The target is ribonuclease P protein component 1 from a Candidatus Woesearchaeota archaeon.

Target sequence: MEKNVDILRGEFIGKQVKALNKGTEGKIIDESKNSFLIRTKNNMKKRLLKQNALFELKLKSGNALIDGNSILMKPEDRIKIRKPAQRVPKI

Starting nanobody, numbered sequentially along the chain: QVQLVESGGGSVQAGGSLRLSCAASGTTFSSMTVGWFRQAPGKEREGVAALDPLFNIKYYADSVKGRFTVSLDNAKNTVYLQMNSLKPEDTALYYCAATRRSIFEPFKPEEYDYWGQGTQVTVSA

In silico complex, binder last:
């Protein structure tokens, strides 16, 4: 079995996020149960609380709209609800 | 035993609207990630929208942002794709896809385990 712990922790890390109800935005550098830690364009670290927030994450070819209340959990615990994605060809 | 059946396709003039439906049997969408894909003749299948109802996450490709809306009706076990302001380049065979797994790339077809047969959408100028 191959575990990819970085993928499980990095689901949102590295993505550009905007808190739509506050206008705060930046690149996600870490995630906890209750918050994202972001780096703004001015190279400042800020913490975005998930509770009662609506986020827009920029993806490679699109975006994701996320209700912060629905992800009030550690990224590791979020993955436990479902199997991790598998893209290895079947033998 | 999971089956996905799309409906709601058809022909419409540019600027018009259509609503696609994807009904599931043998499973419950509320526990699945559901994606909408499309394929025009001579092109690769591309993702246009997806929904993860467990975490209330909605995904949209840049080409459809602001025009398409994905939603789930739990009572009918049906996912919808509302398509507004349609353009000729939206012409394609549209597929519903689903998986019980977490996804990391919502527009990669390889992440989805179940697929419908598709419904045709044709947008004339």
């Amino acid at each position: 079995m191959e575990k990819n712990v970085d993928i499980l922790r990095g689901e949102f890390i590295g993505k550009q996020v905007k808190a739509l109800n506050k206008g705060t935005e930046g690149k996600i550098i870490d995630e906890s149960k209750n918050s994202f830690l972001i780096r703004t364009k001015n190279n400042m670290k800020k913490r975005l609380l998930k509770q009662n927030a609506l986020f827009e994450l920029k993806l490679k070819s699109g975006n994701a709209l996320i209700d912060g209340n629905s992800i009030l959990m550690k990224p590791e615990d979020r993955i436990k609800i479902r199997k991790p994605a598998q893209r290895v060809p079947k033998i | 035993q999971v089956q996905l059946v799309e409906s709601g396709g058809g022909s419409v003039q540019a600027g018009g609207s259509l609503r696609l439906s994807c009904a599931a049997s043998g499973t419950t969408f509320s526990s699945m990630t559901v994606g909408w894909f499309r394929q025009a003749p001579g092109k690769e299948r591309e993702g246009v929208a997806a929904l993860d109802p467990l975490f209330n996450i909605k995904y949209y490709a840049d080409s459809v942002k602001g025009r398409f809306t994905v939603s789930l009706d739990n009572a009918k076990n049906t996912v919808y794709l509302q398509m507004n302001s349609l353009k000729p380049e939206d012409t394609a065979l549209y597929y519903c896809a689903a998986t019980r797994r977490s996804i990391f790339e919502p527009f990669k077809p390889e992440e989805y385990d179940y697929w419908g047969q598709g419904t045709q959408v044709t947008v004339s100028a």

All structures and binding effects here are computational predictions; none was measured.

M32S, in the binder's CDR1, is predicted to impair binding. Methionine and serine both only graze target Arg82, so the cost is probably indirect. Binder Ser31 loses its backbone hydrogen bond to Arg82 and binder Phe55 leaves target Ile71, although binder Tyr59 gains contact with target Ile7.

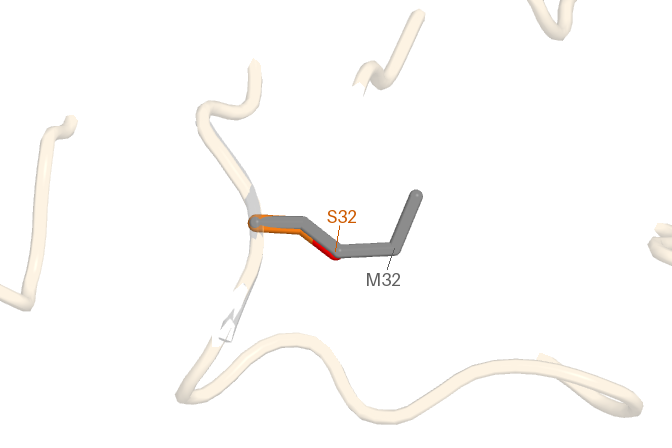
M32S, with the old binder laid onto the new pose, the old side chain gray and the new orange; target residues, otherwise blue, are too distant to be drawn. In every panel, a dashed line is a polar contact in that particular model; some don't hold up in repeat predictions, and the text doesn't count them.

S102I, in CDR3, sends computed binding sharply down. The serine rests against target Arg82, whereas the mutant cannot be placed reliably. A branched hydrocarbon may fit poorly beside this polar loop.

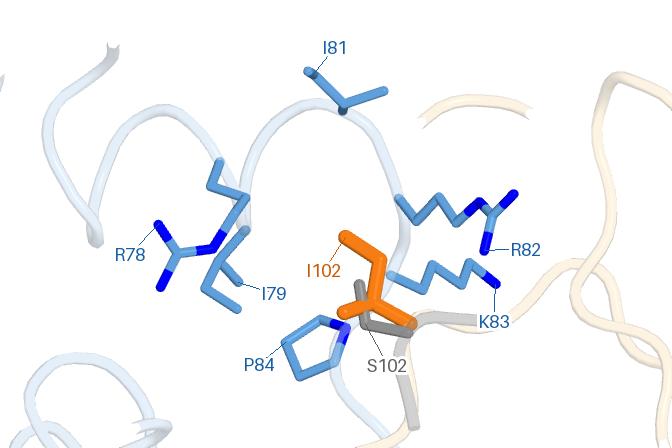
S102I laid onto the earlier pose, with target Arg78, Ile79 and Ile81 through Pro84.

With Y59N, in CDR2, predicted affinity decreases greatly. The tyrosine lies against target Leu59 and Ala64, and no dependable complex emerges without it. A short, polar asparagine probably cannot cover that hydrophobic patch.

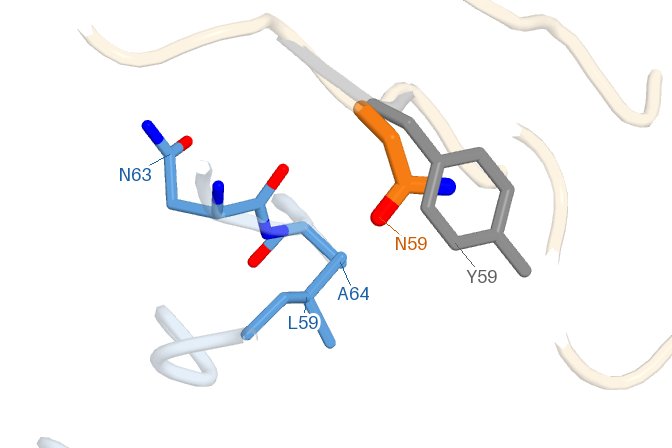
Y59N laid onto the earlier pose, with target Leu59, Asn63 and Ala64.

I57A, also in CDR2, underperforms badly in silico. Isoleucine packs against Ile66 on a target strand, while the mutant's position is uncertain. Alanine's lone methyl group presumably leaves that space unfilled.

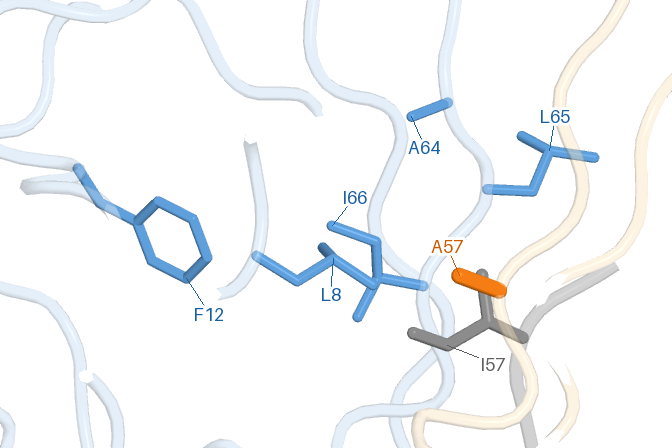
I57A near target Leu8, Phe12 and Ala64 through Ile66.

T33I, in CDR1, is predicted to improve binding. Threonine's hydrogen bond to target Arg82 gives way to packing against the same residue, and binder Ser31 loses its backbone bond there too. Arginine has a hydrocarbon stem beneath its charged tip, and nonpolar contact may be worth more here than those bonds. This mutant becomes the best design so far.

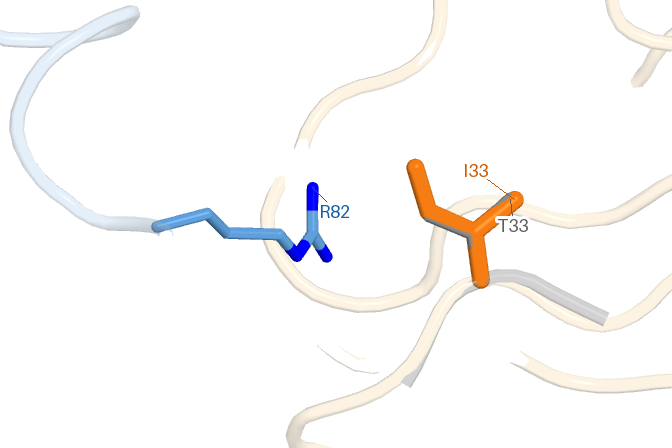
T33I beside target Arg82.

Adding L54R/I57L/D113R lowers predicted affinity steeply. Beforehand, binder Leu54 contacts target Arg82, Ile57 meets target Ile66, and Asp113 skims target Gln86. The mutant has no trustworthy pose. An arginine beside Arg82 could be repelled, but no single substitution can be blamed.

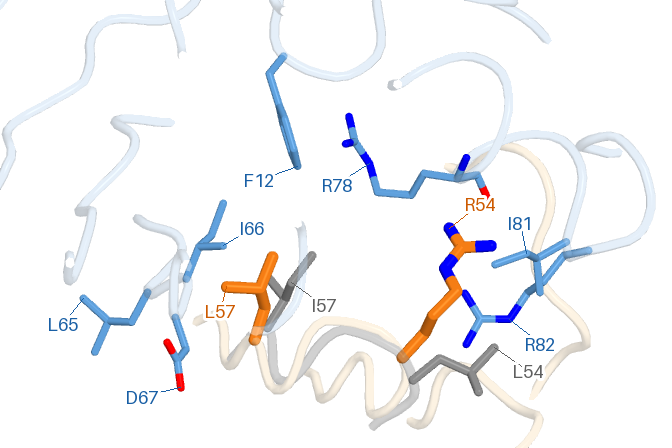
L54R/I57L laid onto the earlier pose, with target Ile66, Arg78, Ile81 and Arg82.

I33A/L54V/D113E is predicted to impair binding severely. It shortens two binder side chains that lean on target Arg82 and lengthens the acidic one near target Gln86. Reduced packing around Arg82 is a plausible cause, though the complex is too uncertain to show it.

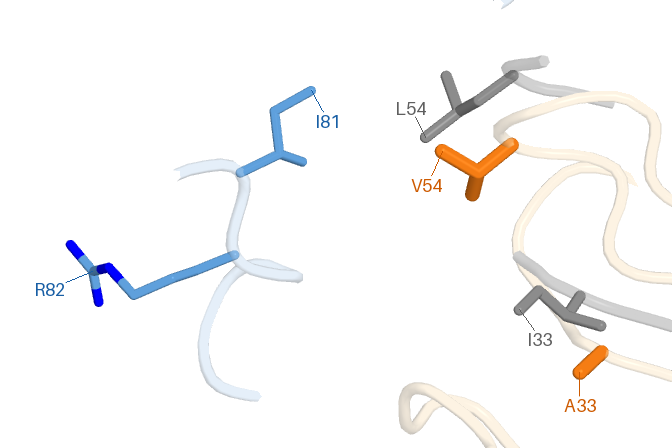
I33A/L54V beside target Ile81 and Arg82.

Computed binding goes far down with I33T/K58M/F104H. The mutant undoes the earlier gain at position 33, replaces a lysine whose backbone pairs with target Leu65, and puts a more polar ring where binder Phe104 meets target Ala85, Val88 and Pro89. It finds no convincing placement, and the three effects cannot be separated.

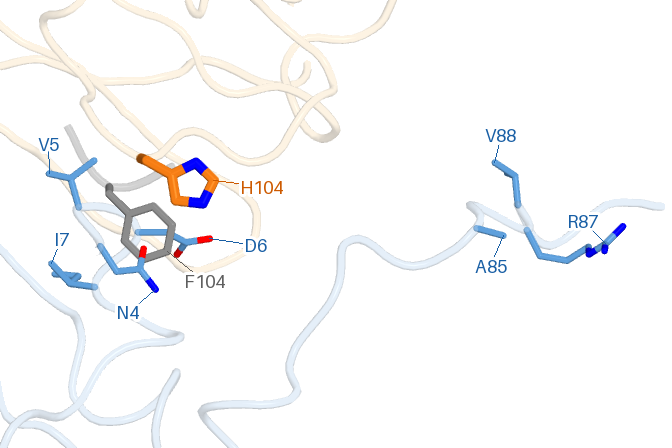
F104H near target Asn4 through Ile7, Ala85, Arg87 and Val88.

I57V underperforms the best design so far in silico. Valine still touches target Ile66, and binder Asn56 even gains a hydrogen bond to target Asp67. Together with the alanine result, this suggests that the site rewards the full bulk of isoleucine, just one carbon larger than valine.

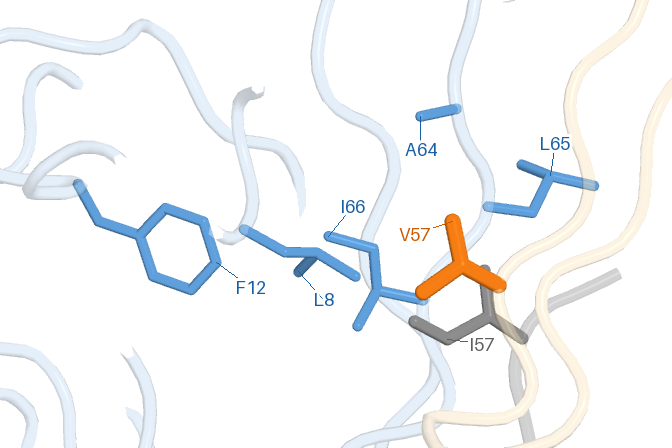
I57V near target Leu8, Phe12 and Ala64 through Ile66.

For S31M/F55Y/I57V, predicted affinity decreases sharply. Binder Ser31 only brushes target Arg82, but Phe55 nestles among target Ile71, Met73, Arg78 and Ile81, where an added hydroxyl might be hard to accommodate. That remains a guess, since the mutant lacks a reliable pose and also carries the unfavorable valine.

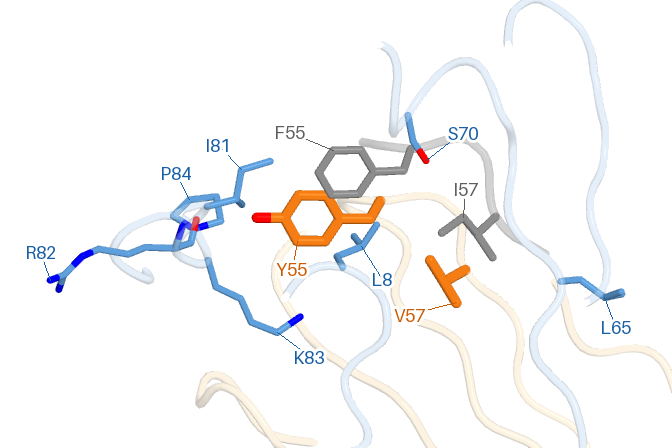
F55Y/I57V with target Leu8, Leu65, Ser70 and Ile81 through Pro84.

F104R, in CDR3, leaves computed binding essentially unchanged. The side chain trades target Ala85, Val88 and Pro89 for target Val5, while binder Tyr59 picks up target Ile7. The new contacts may offset the old, suggesting that an aromatic ring is dispensable here. The mutant is set aside.

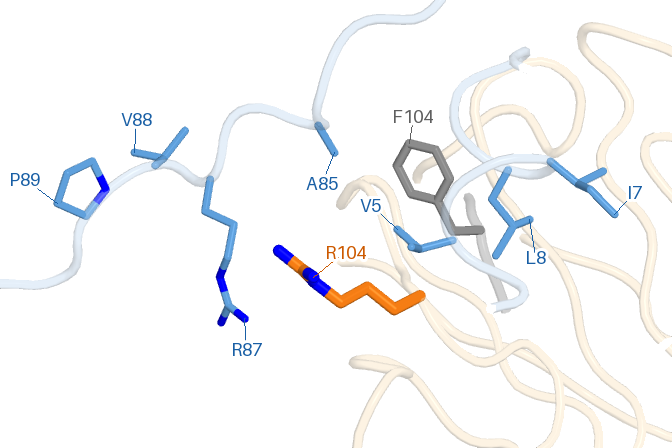
F104R among target Val5, Ile7, Ala85, Val88 and Pro89.

With S102N, predicted affinity increases. The backbone pairing with target Lys83 survives, and asparagine adds a hydrogen bond to the backbone of target Ile79. Its amide seems to reach further than serine's hydroxyl, offering a bond that isoleucine's side chain cannot make. S102N joins T33I in the best design so far.

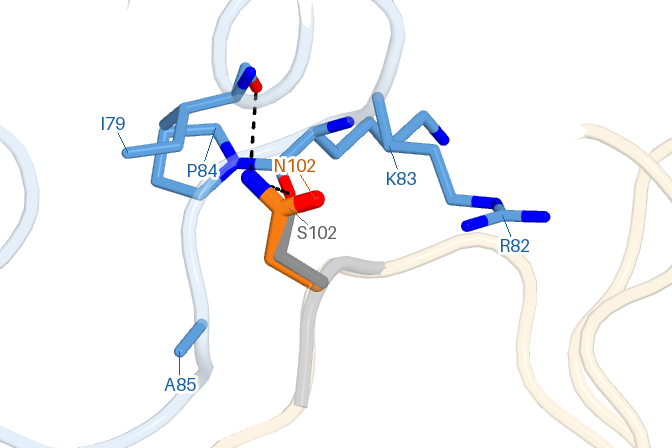
S102N beside target Ile79 and Arg82 through Ala85.

D113T, in CDR3, is predicted to impair binding greatly. In the best design so far, the aspartate hydrogen-bonds to target Gln86. Threonine makes no lasting contact, and binder Phe104 also loses target Ala85. The carboxylate may therefore help hold CDR3 against this target loop.

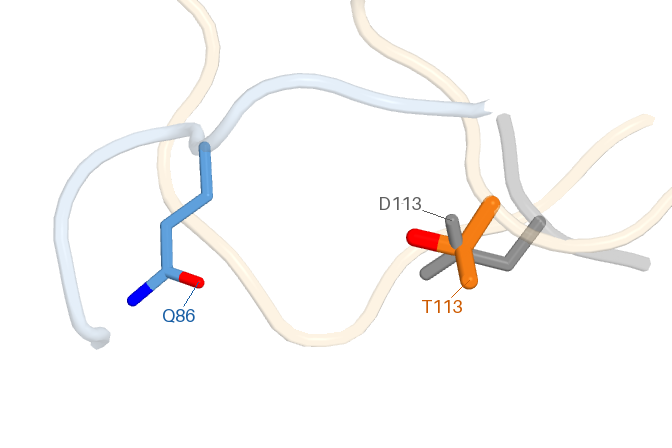
D113T beside target Gln86.

F107N, also in CDR3, underperforms by a wide margin in silico. Phenylalanine lightly touches target Ser61 and Gly62, and asparagine forms a hydrogen bond to Ser61. However, binder Tyr59 shifts from target Ala64 to Gly62, and binder Asp62 stops packing against Ser61. The ring may support its neighbors in a way the new bond cannot replace.

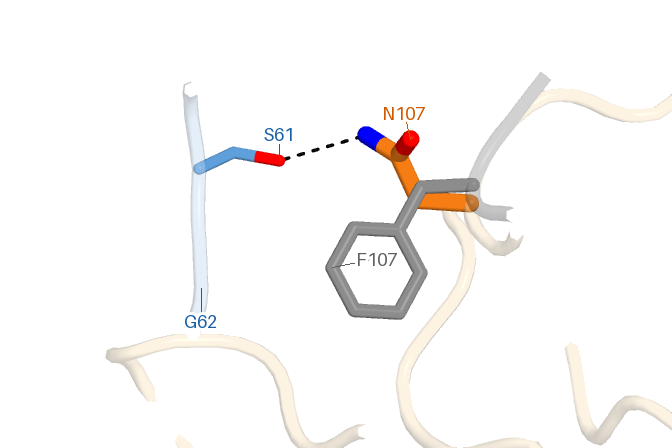
F107N beside target Ser61 and Gly62.

Computed binding goes up with F104R/E105D/E110S. Binder Arg104 keeps the contact with target Ala85 and adds target Ile7. Position 105 still has no stable partner, and position 110 remains at the fringe of target Gln86. Elsewhere, binder Phe107 settles onto target Gly62, while binder Lys65 approaches the like-charged target Lys58.

The substitutions share the credit, since F104R alone was neutral in an earlier background and the other two are not tested separately. All three are carried forward.

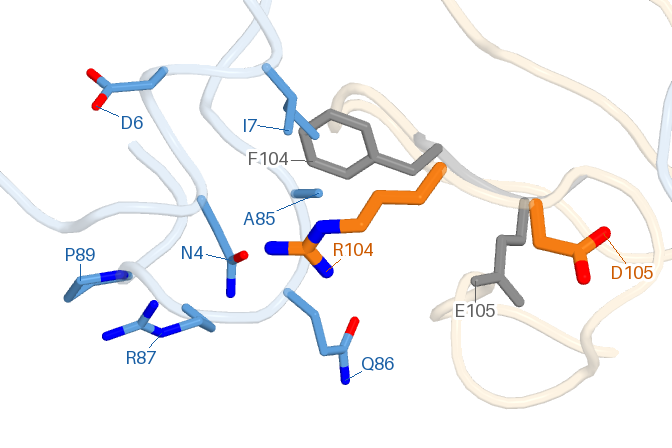
F104R/E105D near target Asp6, Ile7 and Ala85 through Arg87.

R100Y, in CDR3, decreases predicted affinity. Arginine has only glancing contact with target Arg82 and Lys83, and tyrosine has no consistent partner. Binder Ser31 loses its backbone bond to Arg82, which had returned in the best design so far, and binder Arg101 leaves target Gln86. Arg100 may thus help position the surrounding loops.

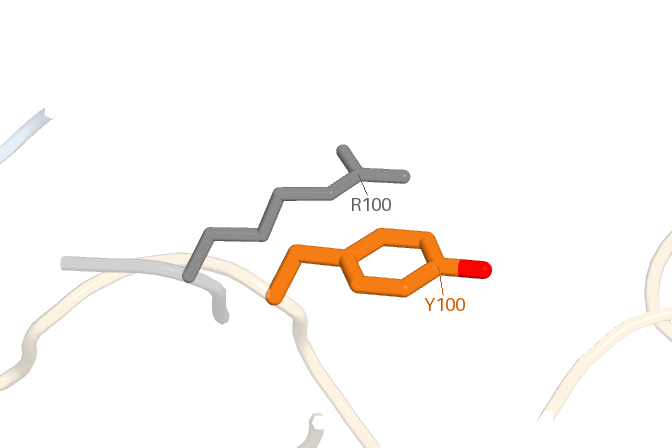
R100Y, with no target residue near enough to be drawn.

S31G performs about as well in silico as the best design so far, and is not kept. Glycine preserves the hydrogen bond to target Arg82, as makes sense for a bond formed by the binder's backbone.

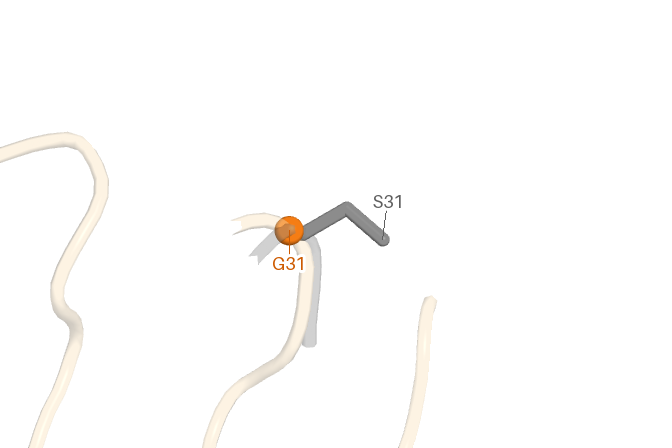
S31G, with no target residue near enough to be drawn.

The overall best design carries T33I/S102N/F104R/E105D/E110S. It far outperforms the starting nanobody in silico, and its interface is modelled with confidence.

Final sequence: QVQLVESGGGSVQAGGSLRLSCAASGTTFSSMIVGWFRQAPGKEREGVAALDPLFNIKYYADSVKGRFTVSLDNAKNTVYLQMNSLKPEDTALYYCAATRRNIRDPFKPSEYDYWGQGTQVTVSA

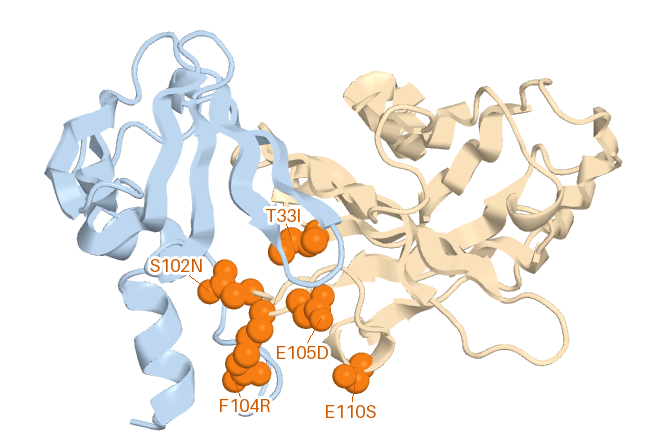
The final complex, with the target pale blue, the binder pale orange and side chains that differ from the start as orange spheres.

The predictions favor a binder that lies along the target's strand and engages the loop around Arg82. Binder Lys58, Tyr60 and Asp62 pair through their backbones with target Leu65, Asn63 and Ser61, respectively, while binder Asp62 and Lys65 form salt bridges with target Lys58 and Glu56. Beside these, the models favor substantial nonpolar surfaces: Ile57 on target Ile66, Tyr59 on target Leu59 and Ala64, and Phe55 among target Ile71, Met73, Arg78 and Ile81.

Around target Arg82, the favored arrangement combines a salt bridge from binder Asp52 with aliphatic packing from Ile33 and Leu54. In CDR3, the predictions prefer asparagine at 102 to bond with the target backbone, aspartate at 113, phenylalanine at 107 and arginine at 100. Position 104 accepts phenylalanine or arginine, and CDR1 position 31 accepts serine or glycine.

The predictions argue against shrinking binder positions 57 or 59, placing a branched hydrophobic residue at 102, or assuming that lightly contacting residues such as Met32, Arg100 and Phe107 are free to change. A new hydrogen bond appears most useful when the surrounding packing stays intact.